# Nanobody mutations against Coil containing protein

The target was Coil containing protein.

Target sequence: MNALQIAANPTFQAIAIQEALETLSSDTGIAVTALIEQFPRNLKLQTRVAEMVAKAAEVMAESLNK

Starting nanobody (VHH) sequence: DVQLVESGGGLVQAGGSLRLSCAASGFSFSNRAMYWGRQAPGKGREWVSGISYNGDSTYYADSVKGRFTISRDNAKNTLYLQMNNLKPEDTALYYCARFSGMSSSRVYWGQGTQVTVSS

A model of the two together, with the target as the first chain:
């Protein structure tokens, strides 16, 4: 599976979304459990997380280069 | 300092099993997603499997689904890969990896452990 296929994979995205929420928790001081509860209904949070996940997929793809 | 040390590789006949371990130190393992990658001779590195910080979400490449199982023990700071029904095509150097790209845009790789599957 190439990097773009990995980035589009729903289970891979679930892992990356959790990492993004933990990073936002560390950056903002908001508890990660609170961010998880808000996520399904908070469109601004969803948008920011989607941007972070897209960047993470780029980084993971680039790490495979030898 | 971050250290990832893989072990459990070896020579095994096709159809056999191995369990790989990755001992992690120098960071808060229980707060991080962890991954396995591999590199076969003469080929590029590929992602094999991933697991969320608490184990609730897992990812597998199509070539290993149903044969490999990723797991973690956060109390022991250890990542595992159970590999069953091994095939010669699984011959590779296997690496564990920590993704920290959300803040530093970097993947940390271990030194790897060799798995060789004979036909």
């Amino acid at each position: 599976m190439n990097a773009l296929q990995i980035a589009a994979n729903p289970t891979f995205q679930a892992i990356a979304i959790q990492e993004a929420l933990e990073t936002l928790s560390s950056d903002t001081g908001i508890a990660v459990t609170a961010l998880i509860e808000q996520f399904p209904r908070n469109l601004k949070l969803q948008t920011r997380v989607a941007e972070m996940v897209a960047k993470a997929a780029e980084v993971m793809a680039e790490s495979l280069n030898k | 300092d971050v250290q990832l040390v893989e072990s459990g590789g070896g020579l095994v006949q096709a159809g056999g099993s191995l369990r790989l371990s990755c001992a992690a130190s120098g960071f808060s393992f229980s707060n991080r997603a962890m991954y396995w990658g591999r590199q076969a001779p003469g080929k590029g590195r590929e992602w094999v499997s991933g697991i969320s910080y608490n184990g609730d979400s897992t990812y597998y490449a199509d070539s290993v689904k149903g044969r490999f199982t990723i797991s973690r023990d956060n109390a022991k700071n250890t990542l595992y890969l159970q590999m069953n029904n091994l095939k010669p095509e699984d011959t590779a150097l296997y690496y564990c990896a920590r993704f920290s790209g959300m803040s530093s845009s970097r993947v940390y790789w271990g030194q790897g452990t060799q798995v060789t599957v004979s036909s």

Every structure and binding outcome described here was computed rather than measured in an experiment.

## 1. Y53→T

The predicted interface after Y53→T was more stable than that of the starting design. In the binder's CDR2, tyrosine had rested against target Q18 and E22, whereas threonine lay against target E19 and E22. A small polar side chain may have fitted this polar stretch of helix more easily than an aromatic ring. This candidate became the reference, the design on which further mutations were made.

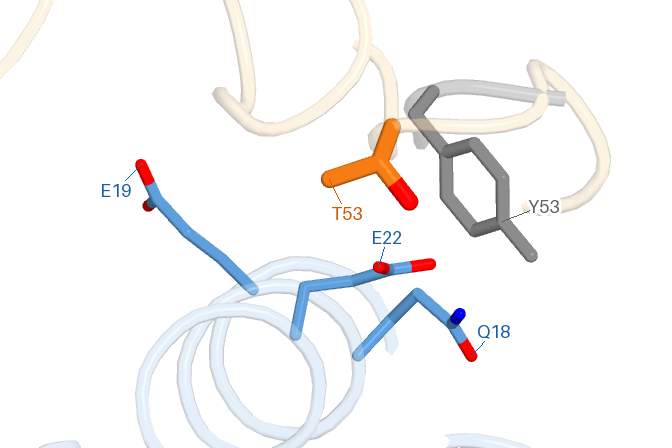
Y53→T beside target Q18, E19 and E22, with the old side chain gray, the new one orange and target residues blue. These views use one predicted model apiece and draw its polar contacts as dashes; only those that persist from model to model count as bonds in the text.

## 2. S52→R

With S52→R, the nanobody was predicted to be a far looser binder than the reference. The CDR2 serine had sat against target I15 and Q18, and the arginine variant could not be placed reliably on the target. A long, charged side chain probably lacked room there. Serine was retained.

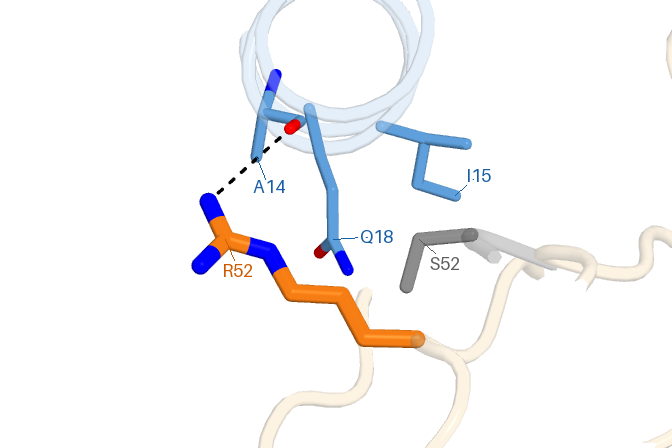
S52→R with target A14, I15 and Q18.

## 3. A33→V/I51→F/S52→Y

A33→V/I51→F/S52→Y was highly unfavorable for predicted binding and was dropped. Binder A33 in CDR1 had nestled against target E19 and made a backbone hydrogen bond to it. In CDR2, I51 had only grazed target I15, while S52 had met target I15 and Q18. No dependable binding pose emerged. All three mutations added bulk, suggesting crowding, but their effects could not be separated.

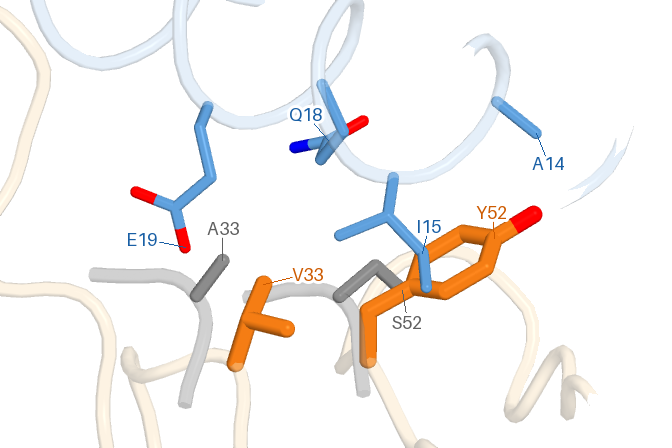
S52→Y and A33→V with target A14, I15, Q18 and E19.

## 4. N31→K/S57→V

In the predictions, the N31→K/S57→V variant seemed to bind more strongly than the reference. In CDR1, N31 had scarcely reached target E19 and E22, but the longer lysine lay against E22 and hydrogen-bonded to target S26. In CDR2, valine kept the serine's contact with target A14 and added I15, a sensible match for that nonpolar patch. Binder D56 also gained a hydrogen bond to target Q18, while binder Y59 left target N9. Either mutation could have supplied the benefit, and both were carried forward.

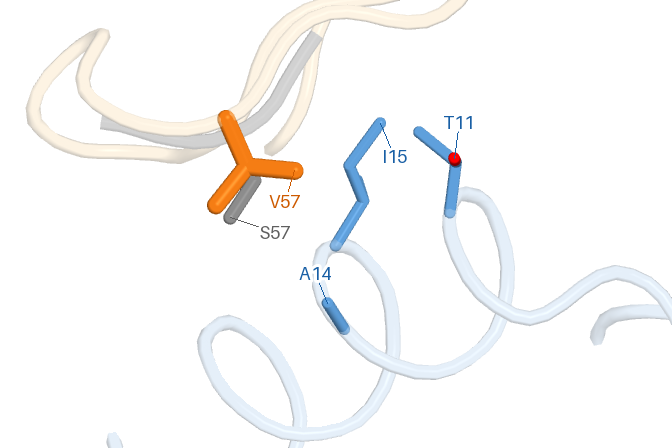
S57→V with target T11, A14 and I15.

## 5. T53→N

Under T53→N, modelled binding was worse. In the current reference, threonine touched target E19 and held target Q18 through hydrogen bonds, including a backbone one. Asparagine bonded to target E22 instead, and the bond from binder K31 to target S26 disappeared. Polarity alone apparently could not replace threonine's fit, so T53 stayed.

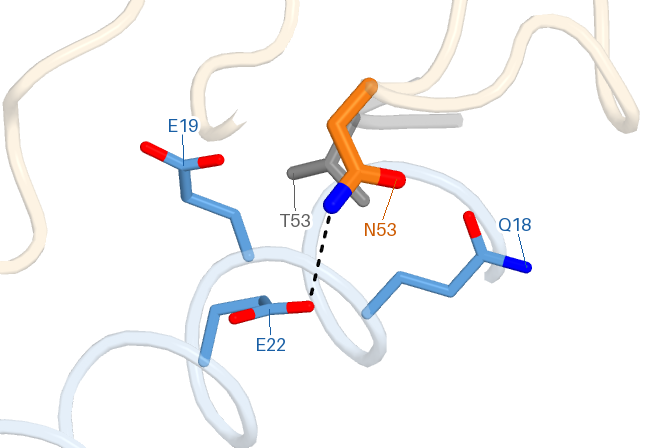
T53→N with target Q18, E19 and E22.

## 6. F99→P/M102→I

After F99→P/M102→I, the computed interface was less stable. In CDR3, F99 had leaned on target M60, whereas proline only brushed target E19. Binder M102 had stretched across target A16, E19, A20, T23 and M52, of which isoleucine kept T23 and M52. New contacts elsewhere, including binder W47 with target F12, seemingly did not make up for the lost packing. Neither mutation was kept.

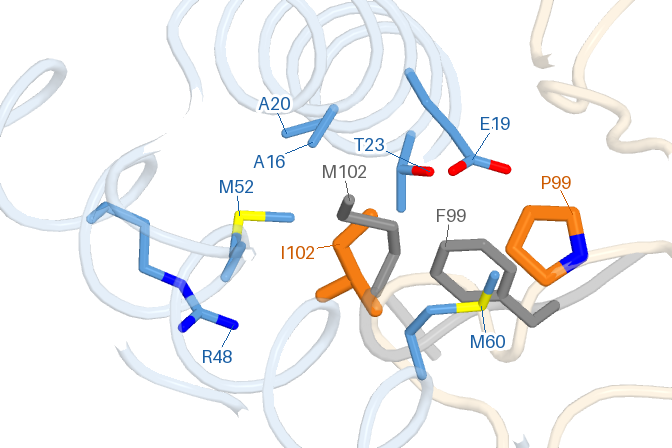
F99→P/M102→I with target residues including E19, T23, M52 and M60.

## 7. R32→K/A33→D/S52→G

The R32→K/A33→D/S52→G candidate was predicted to bind far more loosely than the reference and was discarded. Binder R32 in CDR1 had formed a salt bridge with target E19, which binder A33 also contacted, and binder S52 had touched target I15. The variant had no reliable pose. Aspartate may have repelled E19, and glycine may have loosened CDR2, but neither change was tested alone.

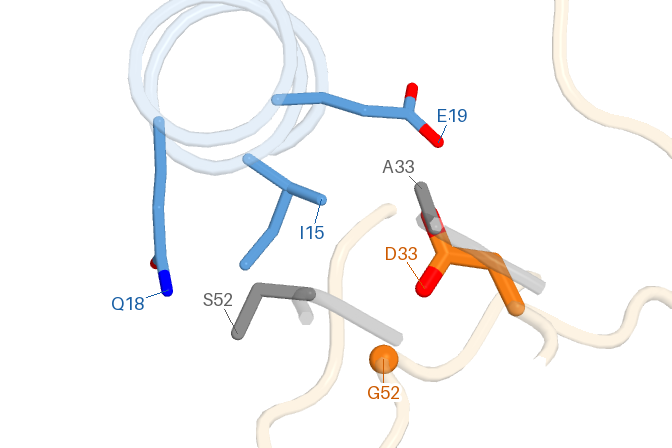
A33→D and S52→G with target I15, Q18 and E19.

## 8. R32→P

R32→P was strongly unfavorable for modelled binding. The salt bridge to target E19 gave way to a glancing contact. Hydrogen bonds from binder K31 to target S26 and from binder W47 to the backbone of target M60 were also lost. Proline removed the positive charge and may have distorted CDR1 as well. The reference kept R32.

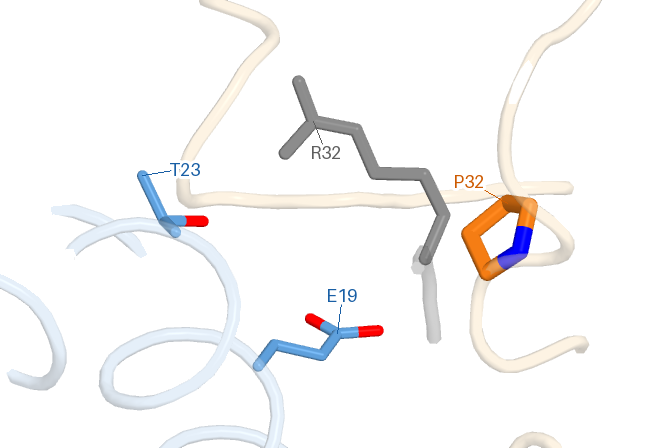
R32→P with target E19 and T23.

## 9. I51→L

The I51→L variant was expected to bind about as strongly as the reference. Both side chains only skimmed target I15, so this conservative swap probably had little to gain or lose. It was not adopted.

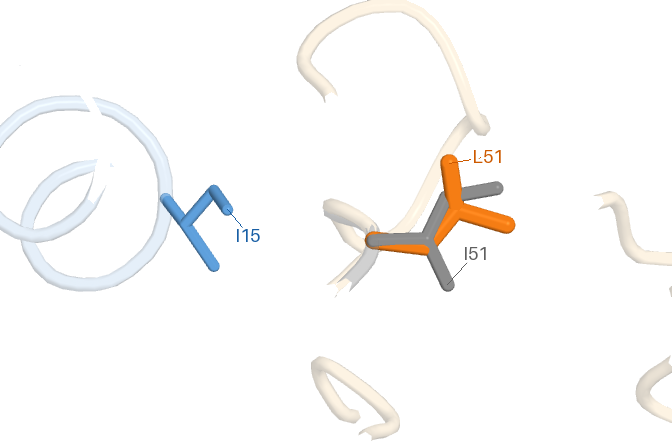
I51→L with target I15.

## 10. K31→Y/A33→N

Under K31→Y/A33→N, predicted binding was much worse, and the reference stood. Binder K31 had engaged target E22 and S26, and binder A33 had sat against target E19. The new complex was too uncertain for its contacts to be read. Losing a positive charge near the glutamates or crowding position 33 could each have contributed.

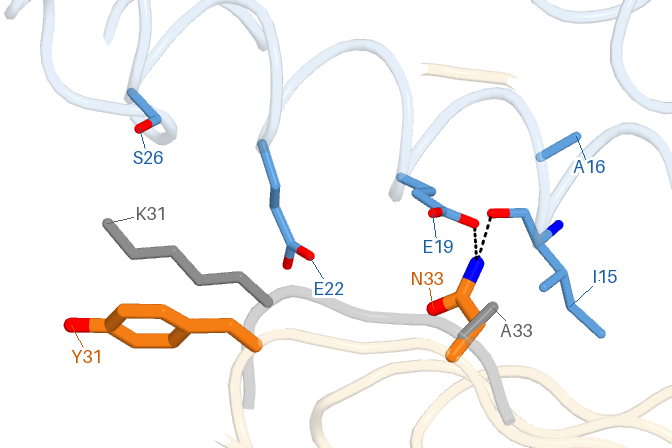
K31→Y/A33→N with target I15, A16, E19, E22 and S26.

## 11. R32→Y/T53→Y/R106→E

The modelled interface after R32→Y/T53→Y/R106→E was far less stable. Binder Y32 made no lasting contact in place of the salt bridge to target E19. Binder Y53 lay against target Q18 and E22 and hydrogen-bonded to E22, but lacked threonine's bonds to Q18. Position 106 in CDR3 hardly reached target V59 with either residue. The missing salt bridge was a likely contributor, and none of the mutations was retained.

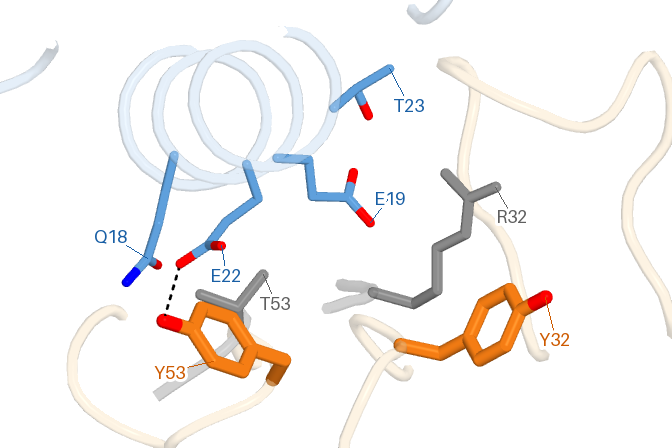
R32→Y and T53→Y with target Q18, E19, E22 and T23.

## 12. T53→Y/V57→Y/M102→I

T53→Y/V57→Y/M102→I gave a looser predicted binder than the reference. Binder Y53 touched target Q18 without hydrogen bonding, binder Y57 traded target I15 for Q18, and binder I102 kept the methionine's contacts except target A16. The bond from binder D56 to target Q18 also went. Weaker polar anchoring of CDR2 may have mattered, though no single cause was isolated. The candidate was set aside.

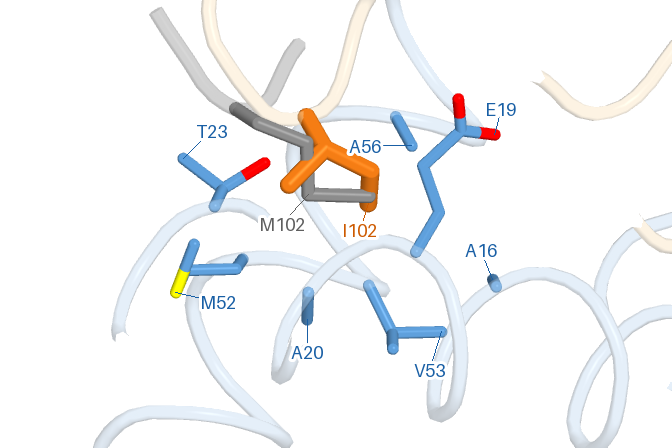
M102→I with target residues including A16, E19, A20, T23 and M52.

## 13. T53→Q/V57→W

T53→Q/V57→W was very unfavorable for computed binding and was not kept. Glutamine hydrogen-bonded to target Q18 and E19, but tryptophan, despite its size, held target A14 and lost I15. Binder S52 also left target I15, and binder K31 and W47 lost their hydrogen bonds to the target. The larger side chains may have shifted the nanobody along the helix.

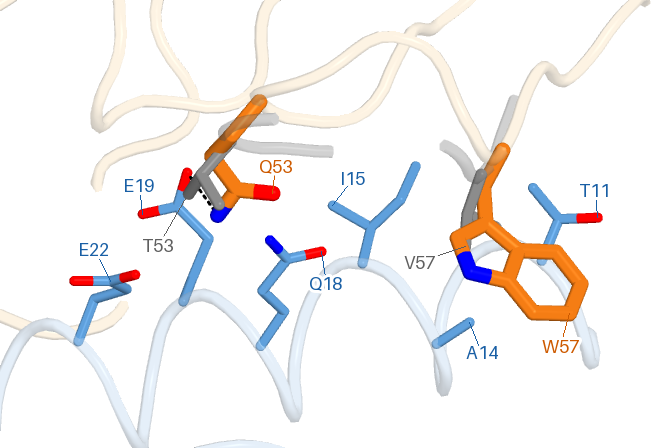
T53→Q/V57→W with target residues including A14, I15, Q18 and E19.

## 14. R32→M

The R32→M variant appeared in the predictions to bind much less strongly than the reference. Methionine found no stable partner on the target, and binder A33 lost both its packing and its backbone hydrogen bond with target E19. Because methionine is long and flexible but uncharged, this suggested that arginine's charged tip helped seat CDR1. R32 was retained.

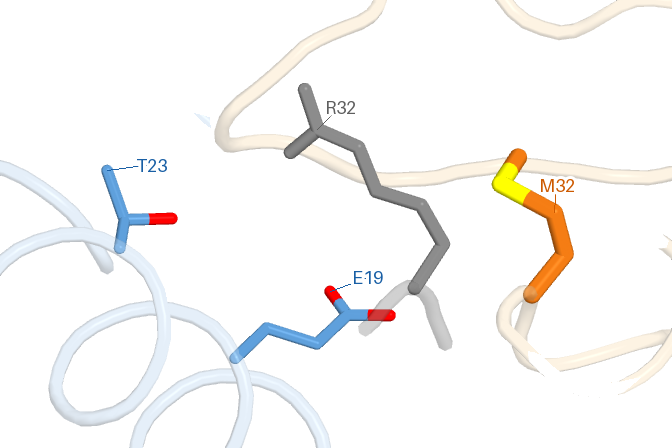
R32→M with target E19 and T23.

## 15. Y35→W/S103→Q/V107→Y

Under Y35→W/S103→Q/V107→Y, predicted binding was better. In CDR1, tyrosine had met only target M60, while the broader tryptophan spanned the hydrophobic target residues F12, I15 and M60. In CDR3, V107 had touched target S63, whereas tyrosine lay on target V59 and M60 and hydrogen-bonded to the backbone of target A56. Position 103, also in CDR3, made no persistent contact before or after. Fuller coverage of the nonpolar surface plausibly explained the gain, and all three mutations entered the reference.

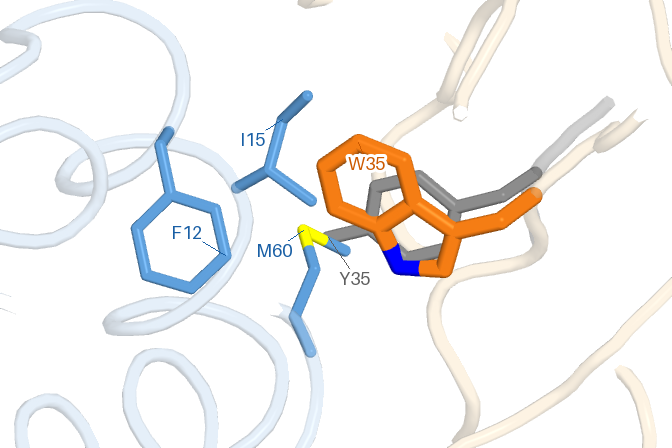
Y35→W with target F12, I15 and M60.

## 16. W35→Y/T53→Y/Y107→V

After W35→Y/T53→Y/Y107→V, the predicted interface was far less stable. Binder position 35 fell back to target M60 alone, position 107 returned to target S63, and Y53 only grazed target Q18, to which threonine had hydrogen-bonded. Hydrophobic and polar contacts were lost together, so their shares were unclear. The reference was unchanged.

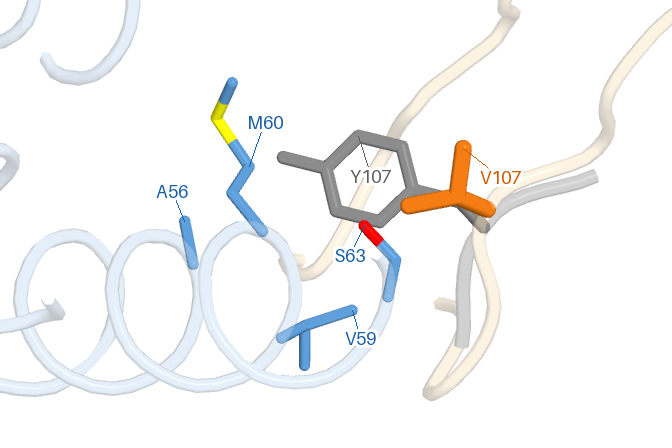
Y107→V with target A56, V59, M60 and S63.

## 17. Y107→I

With Y107→I, the nanobody was predicted to be about as tight a binder as the reference. Isoleucine kept target V59 but gave up target M60 and the bond to the A56 backbone, while binder F99 regained M60. The tyrosine's hydrogen bond thus seemed dispensable, perhaps because neighbors compensated. Y107 stayed.

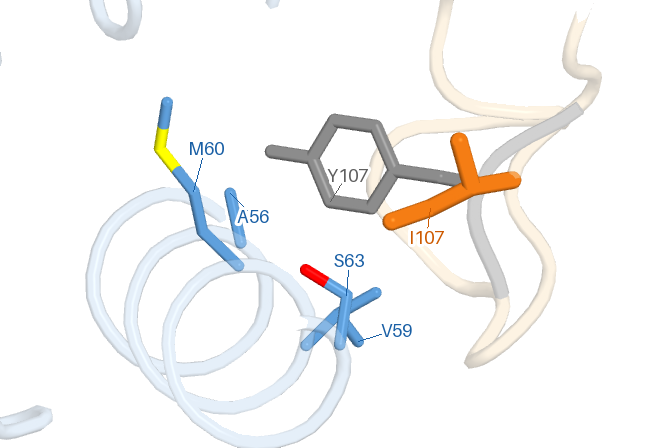
Y107→I with target A56, V59, M60 and S63.

## Final design and what the target favored

The best design was candidate 15, carrying N31→K/Y35→W/Y53→T/S57→V/S103→Q/V107→Y. Its interface was modelled with confidence, and its predicted binding was far better than that of the starting design.

Final sequence: DVQLVESGGGLVQAGGSLRLSCAASGFSFSKRAMWWGRQAPGKGREWVSGISTNGDVTYYADSVKGRFTISRDNAKNTLYLQMNNLKPEDTALYYCARFSGMQSSRYYWGQGTQVTVSS

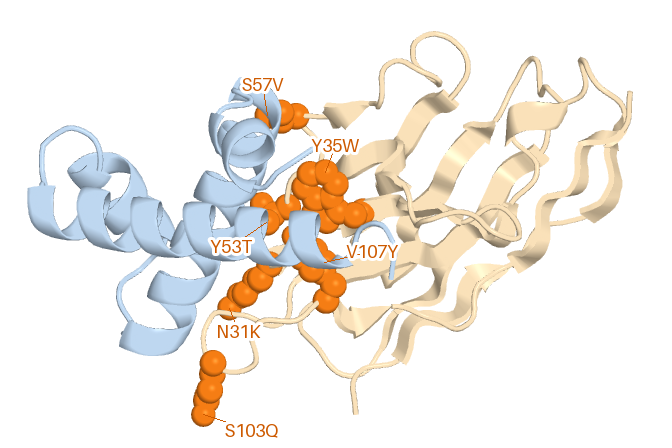
The whole final complex, with the target pale blue, the binder pale orange and side chains that differ from the start as orange spheres.

Against the target's polar face of Q18, E19, E22 and S26, the predictions favored a positively charged CDR1 and a compact CDR2. The clearest preference was for binder R32 beside target E19, a salt bridge in earlier references and a packing contact in the final model. Binder T53, hydrogen-bonded to target Q18, was preferred over tyrosine or asparagine, and small S52 over arginine. Binder K31, small A33 and nonpolar V57, the last on target A14 and I15, were supported only by combined mutations.

Against target F12, I15, M52, V59 and M60, the predictions favored large hydrophobic side chains: binder W35, F99 and M102, none tested alone, alongside the unchanged framework W47. Binder position 107 accepted tyrosine or isoleucine, and position 51 isoleucine or leucine. The predictions argued against replacing R32, adding bulk at 33, 52 or 53, placing aromatic rings at 57, or reducing the packing of CDR3.